The target is a DUF6388 family protein from Robbsia.

Target sequence: MSPEQLAEATRRFLEKNPKIANRIDMAAISDARQHDVSEDETRRFHIERAIGQQARMFNLDPYRYLLRLGVDDPAERERLSDAYDREAAQELGMTLEEYRKPTAAH

Starting nanobody, numbered sequentially along the chain: EVQLVESGGGVVQPGGSLRLSCVASRISLRLSTVAWYRQTPGNQRDWLATILPDGGAFYADSVKGRFTVSRDNAKNTVYLQMNSLRPEDTALYYCRDRLLGYWGQGTLVTVSS

A model of the two together, with the target as the first chain:
């Protein structure tokens, strides 16, 4: 996905989850004080962790979850999702069909 | 700008070990699947190993048991531990982020007797 699509997905995640966004803000302030680190870096850590947790709740890997948030066009989402899996399948020497069968996690 | 930088390459004797690092800037690797590749002149890049966001790892048969991929999200870094190196492992080694699809510039590994 593009950097612009990732930024939009991140913005929409926070917009759609205001209670999570508030908890992230409070945790970022607390951690920055306690560990003498940037609030922005700490905020990014908490956002990414929360995205990963939400993806798991929807039974999606983080890439597919971010595509749903950051890419409005269903055809573009499908194209990006297929390209992602084709690259993984090619690495393993599999067809896309073989790669997508219910087997080991990836 | 997003950048991946590989390091830790060098010259090593057969049977030796090296640890490669892939450090990202302006992108967090926490949500990314990261893969290692290598390339010799005149050949396509060969896939070696992949590490998932949750830490699950996969290996090409040619390196299974000798190479280990790991991640340290606090340092925004993915590692490739290479053991029992052979002359055939001589190559330019790359990491790739699959979230945005960026490549590093590569780090050279030379295994010579």
């Amino acid at each position: 996905m593009s950097p612009e699509q990732l930024a939009e997905a991140t913005r929409r995640f926070l917009e759609k989850n205001p209670k999570i966004a508030n908890r992230i803000d409070m945790a970022a302030i607390s951690d920055a004080r306690q560990h003498d680190v940037s609030e922005d870096e700490t905020r990014r850590f908490h956002i990414e962790r929360a995205i990963g947790q939400q993806a798991r709740m929807f039974n999606l890997d983080p890439y597919r979850y971010l595509l749903r948030l950051g890419v409005d066009d269903p055809a573009e989402r499908e194209r990006l999702s297929d390209a992602y899996d084709r690259e993984a399948a090619q690495e393993l020497g599999m067809t896309l069909e073989e790669y997508r069968k219910p087997t080991a996690a990836h | 700008e997003v950048q991946l930088v590989e390091s830790g390459g060098g010259v090593v004797q057969p049977g030796g070990s090296l640890r490669l690092s892939c450090v990202a800037s302006r992108i967090s690797l926490r949500l990314s699947t990261v893969a290692w590749y290598r390339q010799t002149p005149g050949n396509q890049r060969d896939w070696l190993a992949t590490i998932l966001p949750d830490g699950g790892a996969f290996y090409a048969d040619s390196v299974k048991g000798r190479f280990t991929v790991s991640r340290d999200n606090a340092k925004n870094t993915v590692y490739l531990q290479m053991n029992s190196l052979r002359p055939e492992d001589t190559a330019l080694y790359y990491c790739r982020d699959r979230l945005l699809g960026y490549w590093g510039q590569g780090t050279l590994v030379t295994v010579s007797s």

Everything said here about structures and binding comes from computed predictions, not from measurements.

## Variant 1: T50W

We began in the binder's CDR2 with T50W, and predicted affinity rose. Threonine had offered just a hydrogen bond to the target's E91. Tryptophan kept that bond and also lay against the target's A88, L92 and Y99, suggesting that a broad ring could cover nonpolar surface beyond threonine's reach.

Elsewhere, binder L99 gained contact with target L66, while binder W47 lost its hydrogen bond to E91 and binder R98 lost its packing against E87 and A88. The T50W variant became the working design.

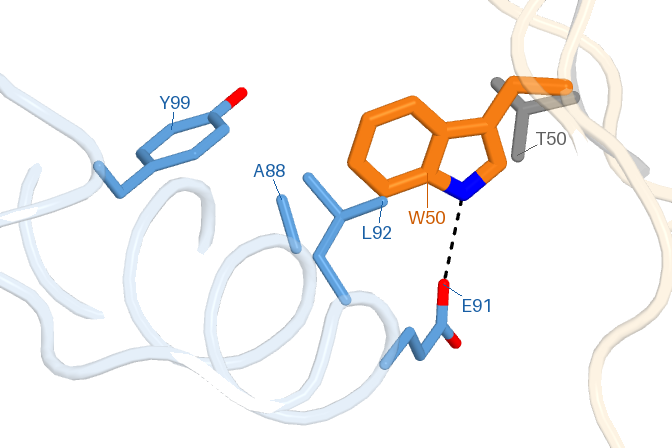
T50W, with the old side chain in gray, the new one in orange, and target residues A88, E91, L92 and Y99 in blue. Only one of the repeated predictions is pictured each time, with dashes for its possible hydrogen bonds; some don't hold up in repeat predictions, and the text doesn't count them.

## Variant 2: R98K

R98K, in CDR3, was predicted to be neutral. Arginine had formed a salt bridge with the target's E87, rested against Y84 and hydrogen-bonded to its backbone. Lysine gave up Y84 but paired with both E87 and E91, so the added charge pairing may have offset the loss. The working design kept arginine.

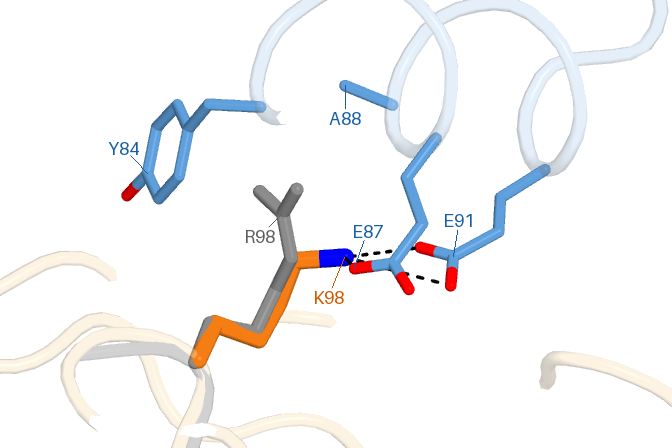
R98K beside target residues Y84, E87, A88 and E91.

## Variant 3: R96D

With R96D, also in CDR3, predicted affinity fell sharply. The binder's arginine had made a salt bridge to target E87, and with aspartate no reliable binding arrangement emerged. A likely explanation was that the swap both removed an attraction and brought like charges together. R96 stayed.

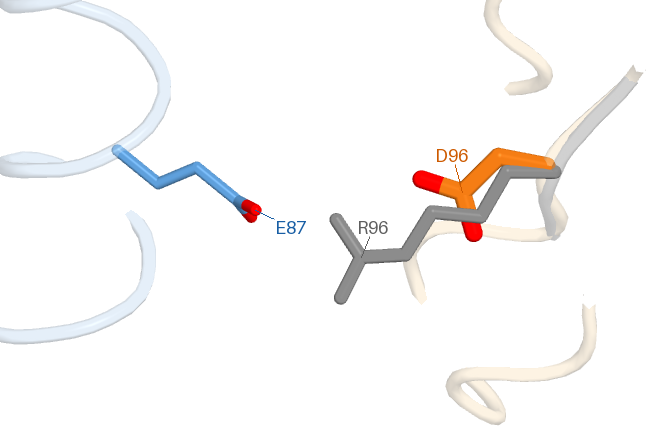
R96D laid onto the earlier design's pose, near target E87.

## Variant 4: R30K

Over in CDR1, R30K left predicted affinity essentially unchanged. Arginine had leaned on the target's F45 and E48, whereas lysine leaned on R49. Apparently either long, flexible side chain could find a resting place along this helix. The swap was not carried forward.

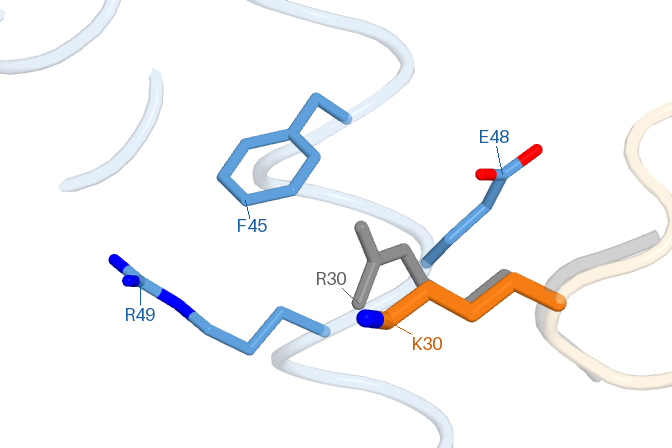
R30K with target residues F45, E48 and R49.

## Variant 5: R98P

The R98P variant was predicted to bind far more weakly, and the nanobody could not be placed with confidence. Proline had no charge to replace arginine's salt bridge with target E87, and no side-chain donor for the backbone of Y84. Its ring may also have constrained CDR3. We kept R98.

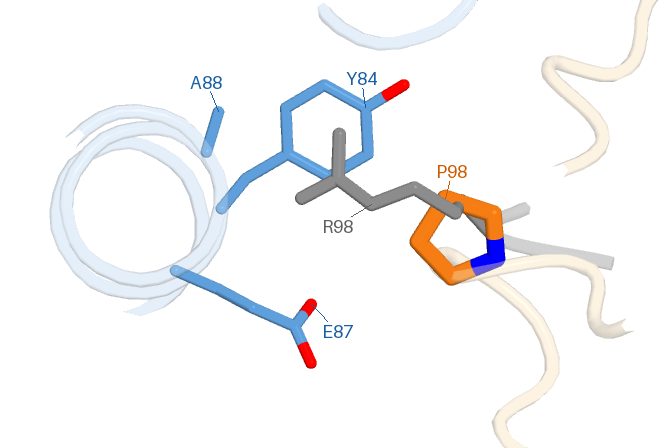
R98P superimposed on the earlier design's pose, with target Y84, E87 and A88.

## Variant 6: R98W

R98W was predicted to be strongly deleterious. In principle, tryptophan could pack against the target's Y84 and donate a hydrogen bond, as arginine had, but it could not form the salt bridge to E87. The modelled complex became uncertain, hinting that size was no substitute for charge. The swap was dropped.

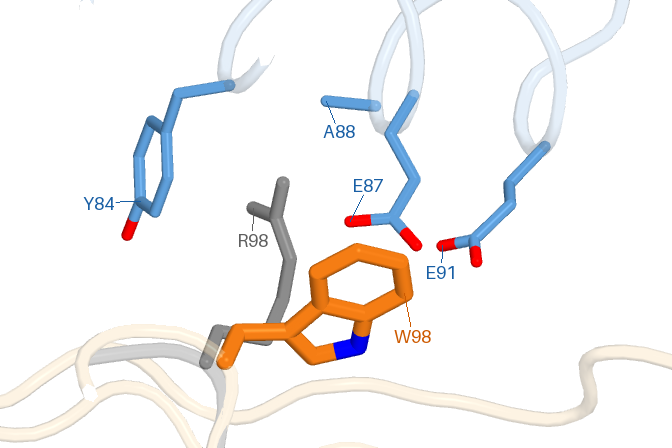
R98W laid onto the earlier design's pose, among target Y84, E87, A88 and E91.

## Variant 7: L99S

One residue along CDR3, L99S was predicted to destabilize the complex severely. The binder's leucine had nestled against target M1, L6, Y63 and L66, with a backbone-to-backbone hydrogen bond to M1. Serine gave no dependable pose. It had the same backbone groups to offer, so the missing hydrophobic bulk was the likelier cause. Leucine remained.

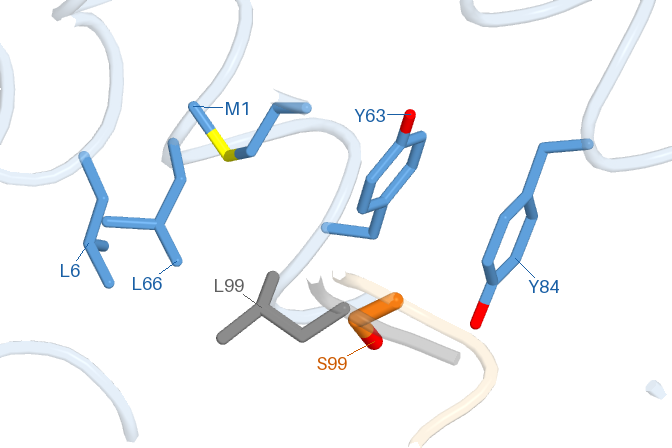
L99S placed on the earlier design's pose, with target M1, L6, Y63, L66 and Y84.

## Variant 8: R98F

Predicted affinity dropped steeply with R98F, and no convincing arrangement of the two proteins was found. Phenylalanine could supply neither arginine's hydrogen bond to the backbone of target Y84 nor its salt bridge to E87. Since lysine had been tolerated, the lost charge seemed the more important. The working design was unchanged.

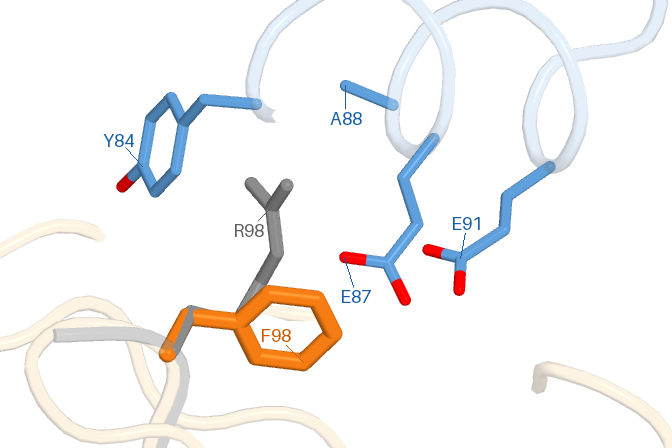
R98F overlaid on the earlier design's pose, near target Y84, E87, A88 and E91.

## Variant 9: R96Y

R96Y was predicted to bind much more weakly. Where arginine had formed a salt bridge with the target's E87, tyrosine only grazed it. Taken with the aspartate result, this suggested that avoiding repulsion was not enough, and that the position needed a positive charge. We retained R96.

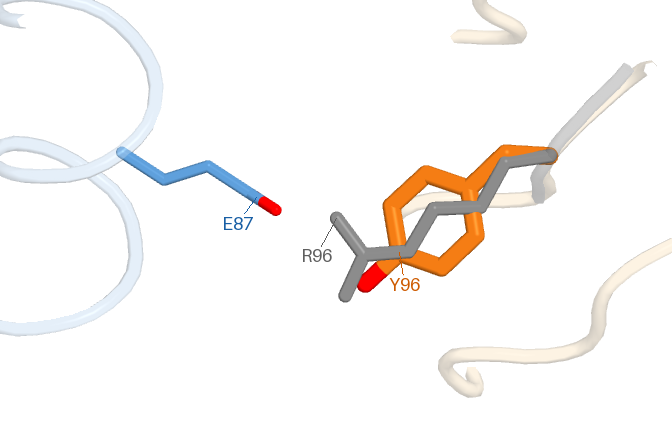
R96Y next to target E87.

## Variant 10: L31R

In CDR1, L31R caused a large fall in predicted affinity. Leucine had fitted against the target's E48, I51 and P62, and with arginine the binder's placement was left unresolved. Although E48 offered an opposite charge, I51 and P62 are nonpolar and probably made poor neighbors for a long, charged side chain. The swap was set aside.

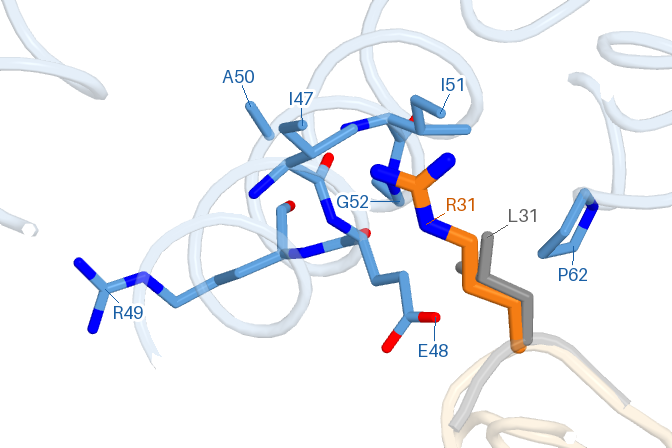
L31R laid onto the earlier design's pose, beside target residues I47 through G52 and P62.

## Variant 11: L100K

L100K, in CDR3, was predicted to be highly deleterious. Leucine had covered M1, P3 and L6 at the start of the target chain, while lysine yielded no trustworthy model of the complex. Burying a charge against those nonpolar residues was presumably costly. L100 stayed in the working design.

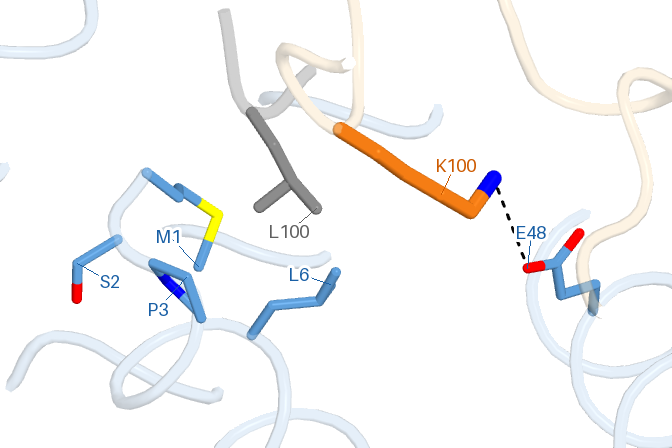
L100K with target residues M1, S2, P3, L6 and E48.

## Variant 12: S28G

The S28G variant, in CDR1, was predicted to bind more tightly. Serine had hydrogen-bonded to the target's E48, and glycine did so through its backbone. Meanwhile, binder W50 gained packing against target E91 and lost it against Y99.

Those contacts did not clearly explain the gain, though glycine's flexibility may have let the loop settle more comfortably. The working design now carried T50W+S28G.

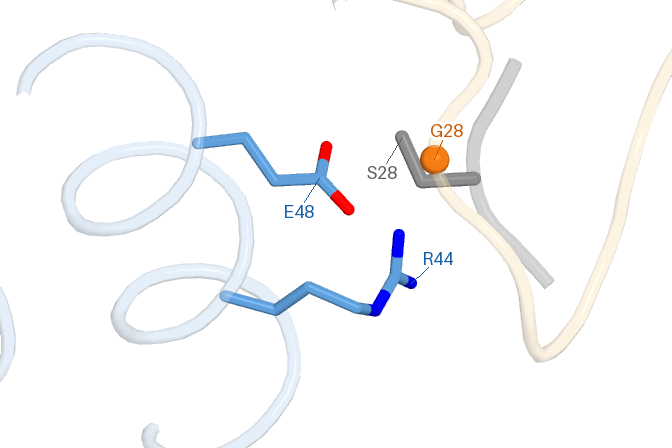
S28G near target residues R44 and E48.

## Variant 13: R98N

With R98N, predicted affinity fell a long way. Arginine had engaged the target's Y84, E87 and A88. The nanobody now sat in a different pose, with asparagine touching F45, E48 and R49 and hydrogen-bonding to E48, R49 and the backbone of F45. Those new bonds apparently could not make up for leaving the original site, and we kept arginine.

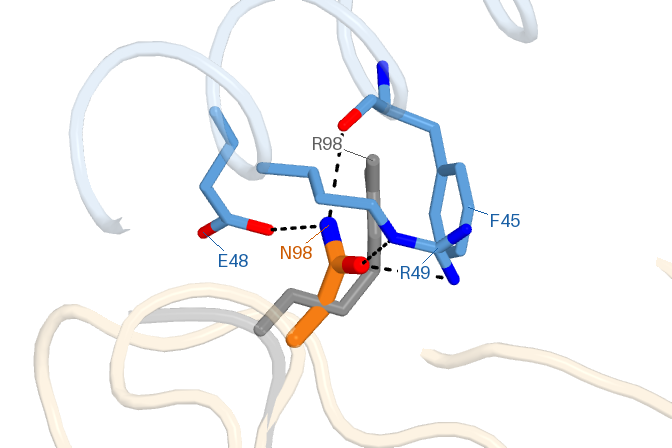
R98N with target F45, E48 and R49, the old binder laid onto the new pose.

## Variant 14: R98L

R98L was predicted to destabilize the complex greatly, leaving no well-defined pose. Leucine might have mimicked arginine's packing against target Y84 and A88, but not its hydrogen bond or its salt bridge to E87. Every uncharged replacement here had fared badly, whatever its shape, which pointed to charge as the requirement. R98 remained.

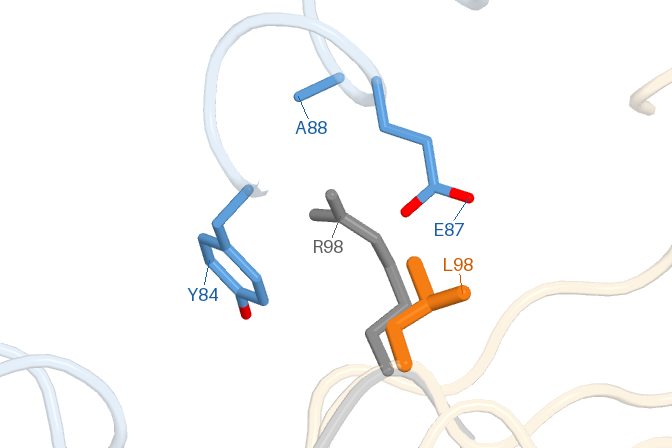
R98L superimposed on the earlier design's pose, with target Y84, E87 and A88.

## Variant 15: P53L

In CDR2, P53L was predicted to bind far more weakly. Both proline and leucine rested against the target's P62, so the contacts did not account for the drop. Proline's rigid ring may have been holding the loop in a useful shape. We did not adopt the swap.

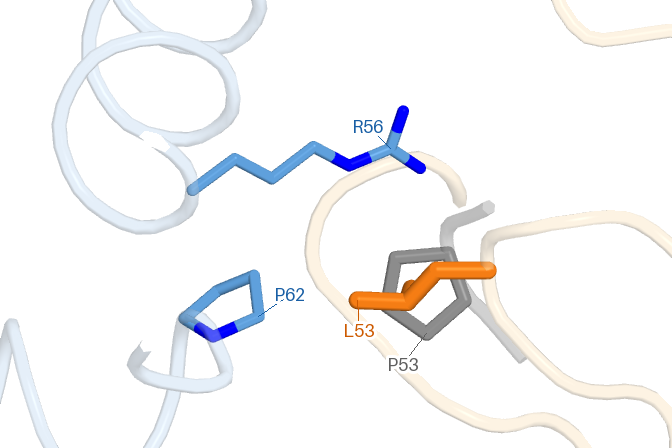
P53L beside target residues R56 and P62.

## Variant 16: L52R

L52R, also in CDR2, was predicted to be beneficial. Leucine had made no consistent contact with the target, but arginine reached out and hydrogen-bonded to the backbone of H106, the last residue of the target sequence. Binder F58 gained packing against A105 and H106, and W50 traded its packing against E91 for Y99.

A long hydrogen-bond donor may thus have helped gather the target's tail against CDR2. The swap joined the working design.

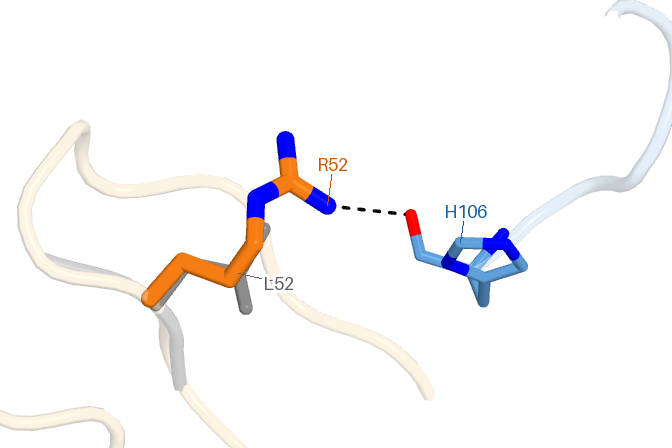
L52R with target H106.

## What the predictions favored

The best design overall carried S28G+T50W+L52R. It was predicted to bind far more tightly than the starting nanobody, and its interface was modelled with confidence.

Final sequence: EVQLVESGGGVVQPGGSLRLSCVASRIGLRLSTVAWYRQTPGNQRDWLAWIRPDGGAFYADSVKGRFTVSRDNAKNTVYLQMNSLRPEDTALYYCRDRLLGYWGQGTLVTVSS

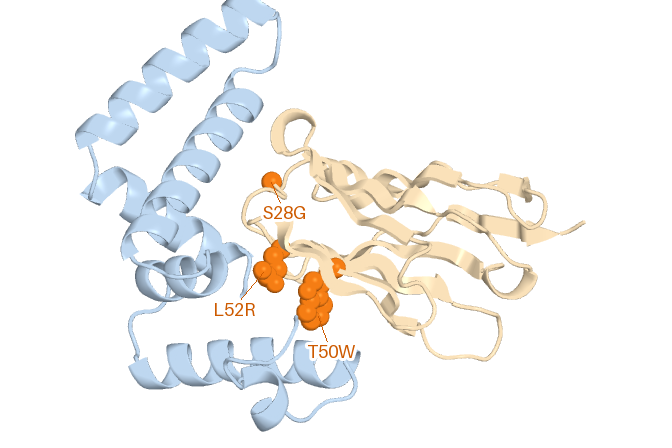
The whole final complex, with the target in pale blue, the binder in pale orange and the side chains that differ from the start as orange spheres.

So what did this target want? The predictions favored positive charge facing its E87: arginine at binder position 96, and arginine or lysine at 98. They also favored leucines on its nonpolar patches, with binder L31 against I51 and P62, L99 against M1, L6, Y63 and L66, and L100 against M1, P3 and L6.

In CDR2, they preferred tryptophan at 50 to cover the target's A88, L92 and Y99, arginine at 52 to reach the backbone of H106, and proline at 53. In CDR1, glycine was favored over serine at 28, beside target E48, while position 30 accepted arginine or lysine. Binder Y37, W47 and F58 also contacted the target but were never varied.

On this evidence, the things to avoid were losing the positive charge at 96 or 98, putting charged or small polar side chains in place of the interface leucines, and exchanging the binder's P53 for leucine.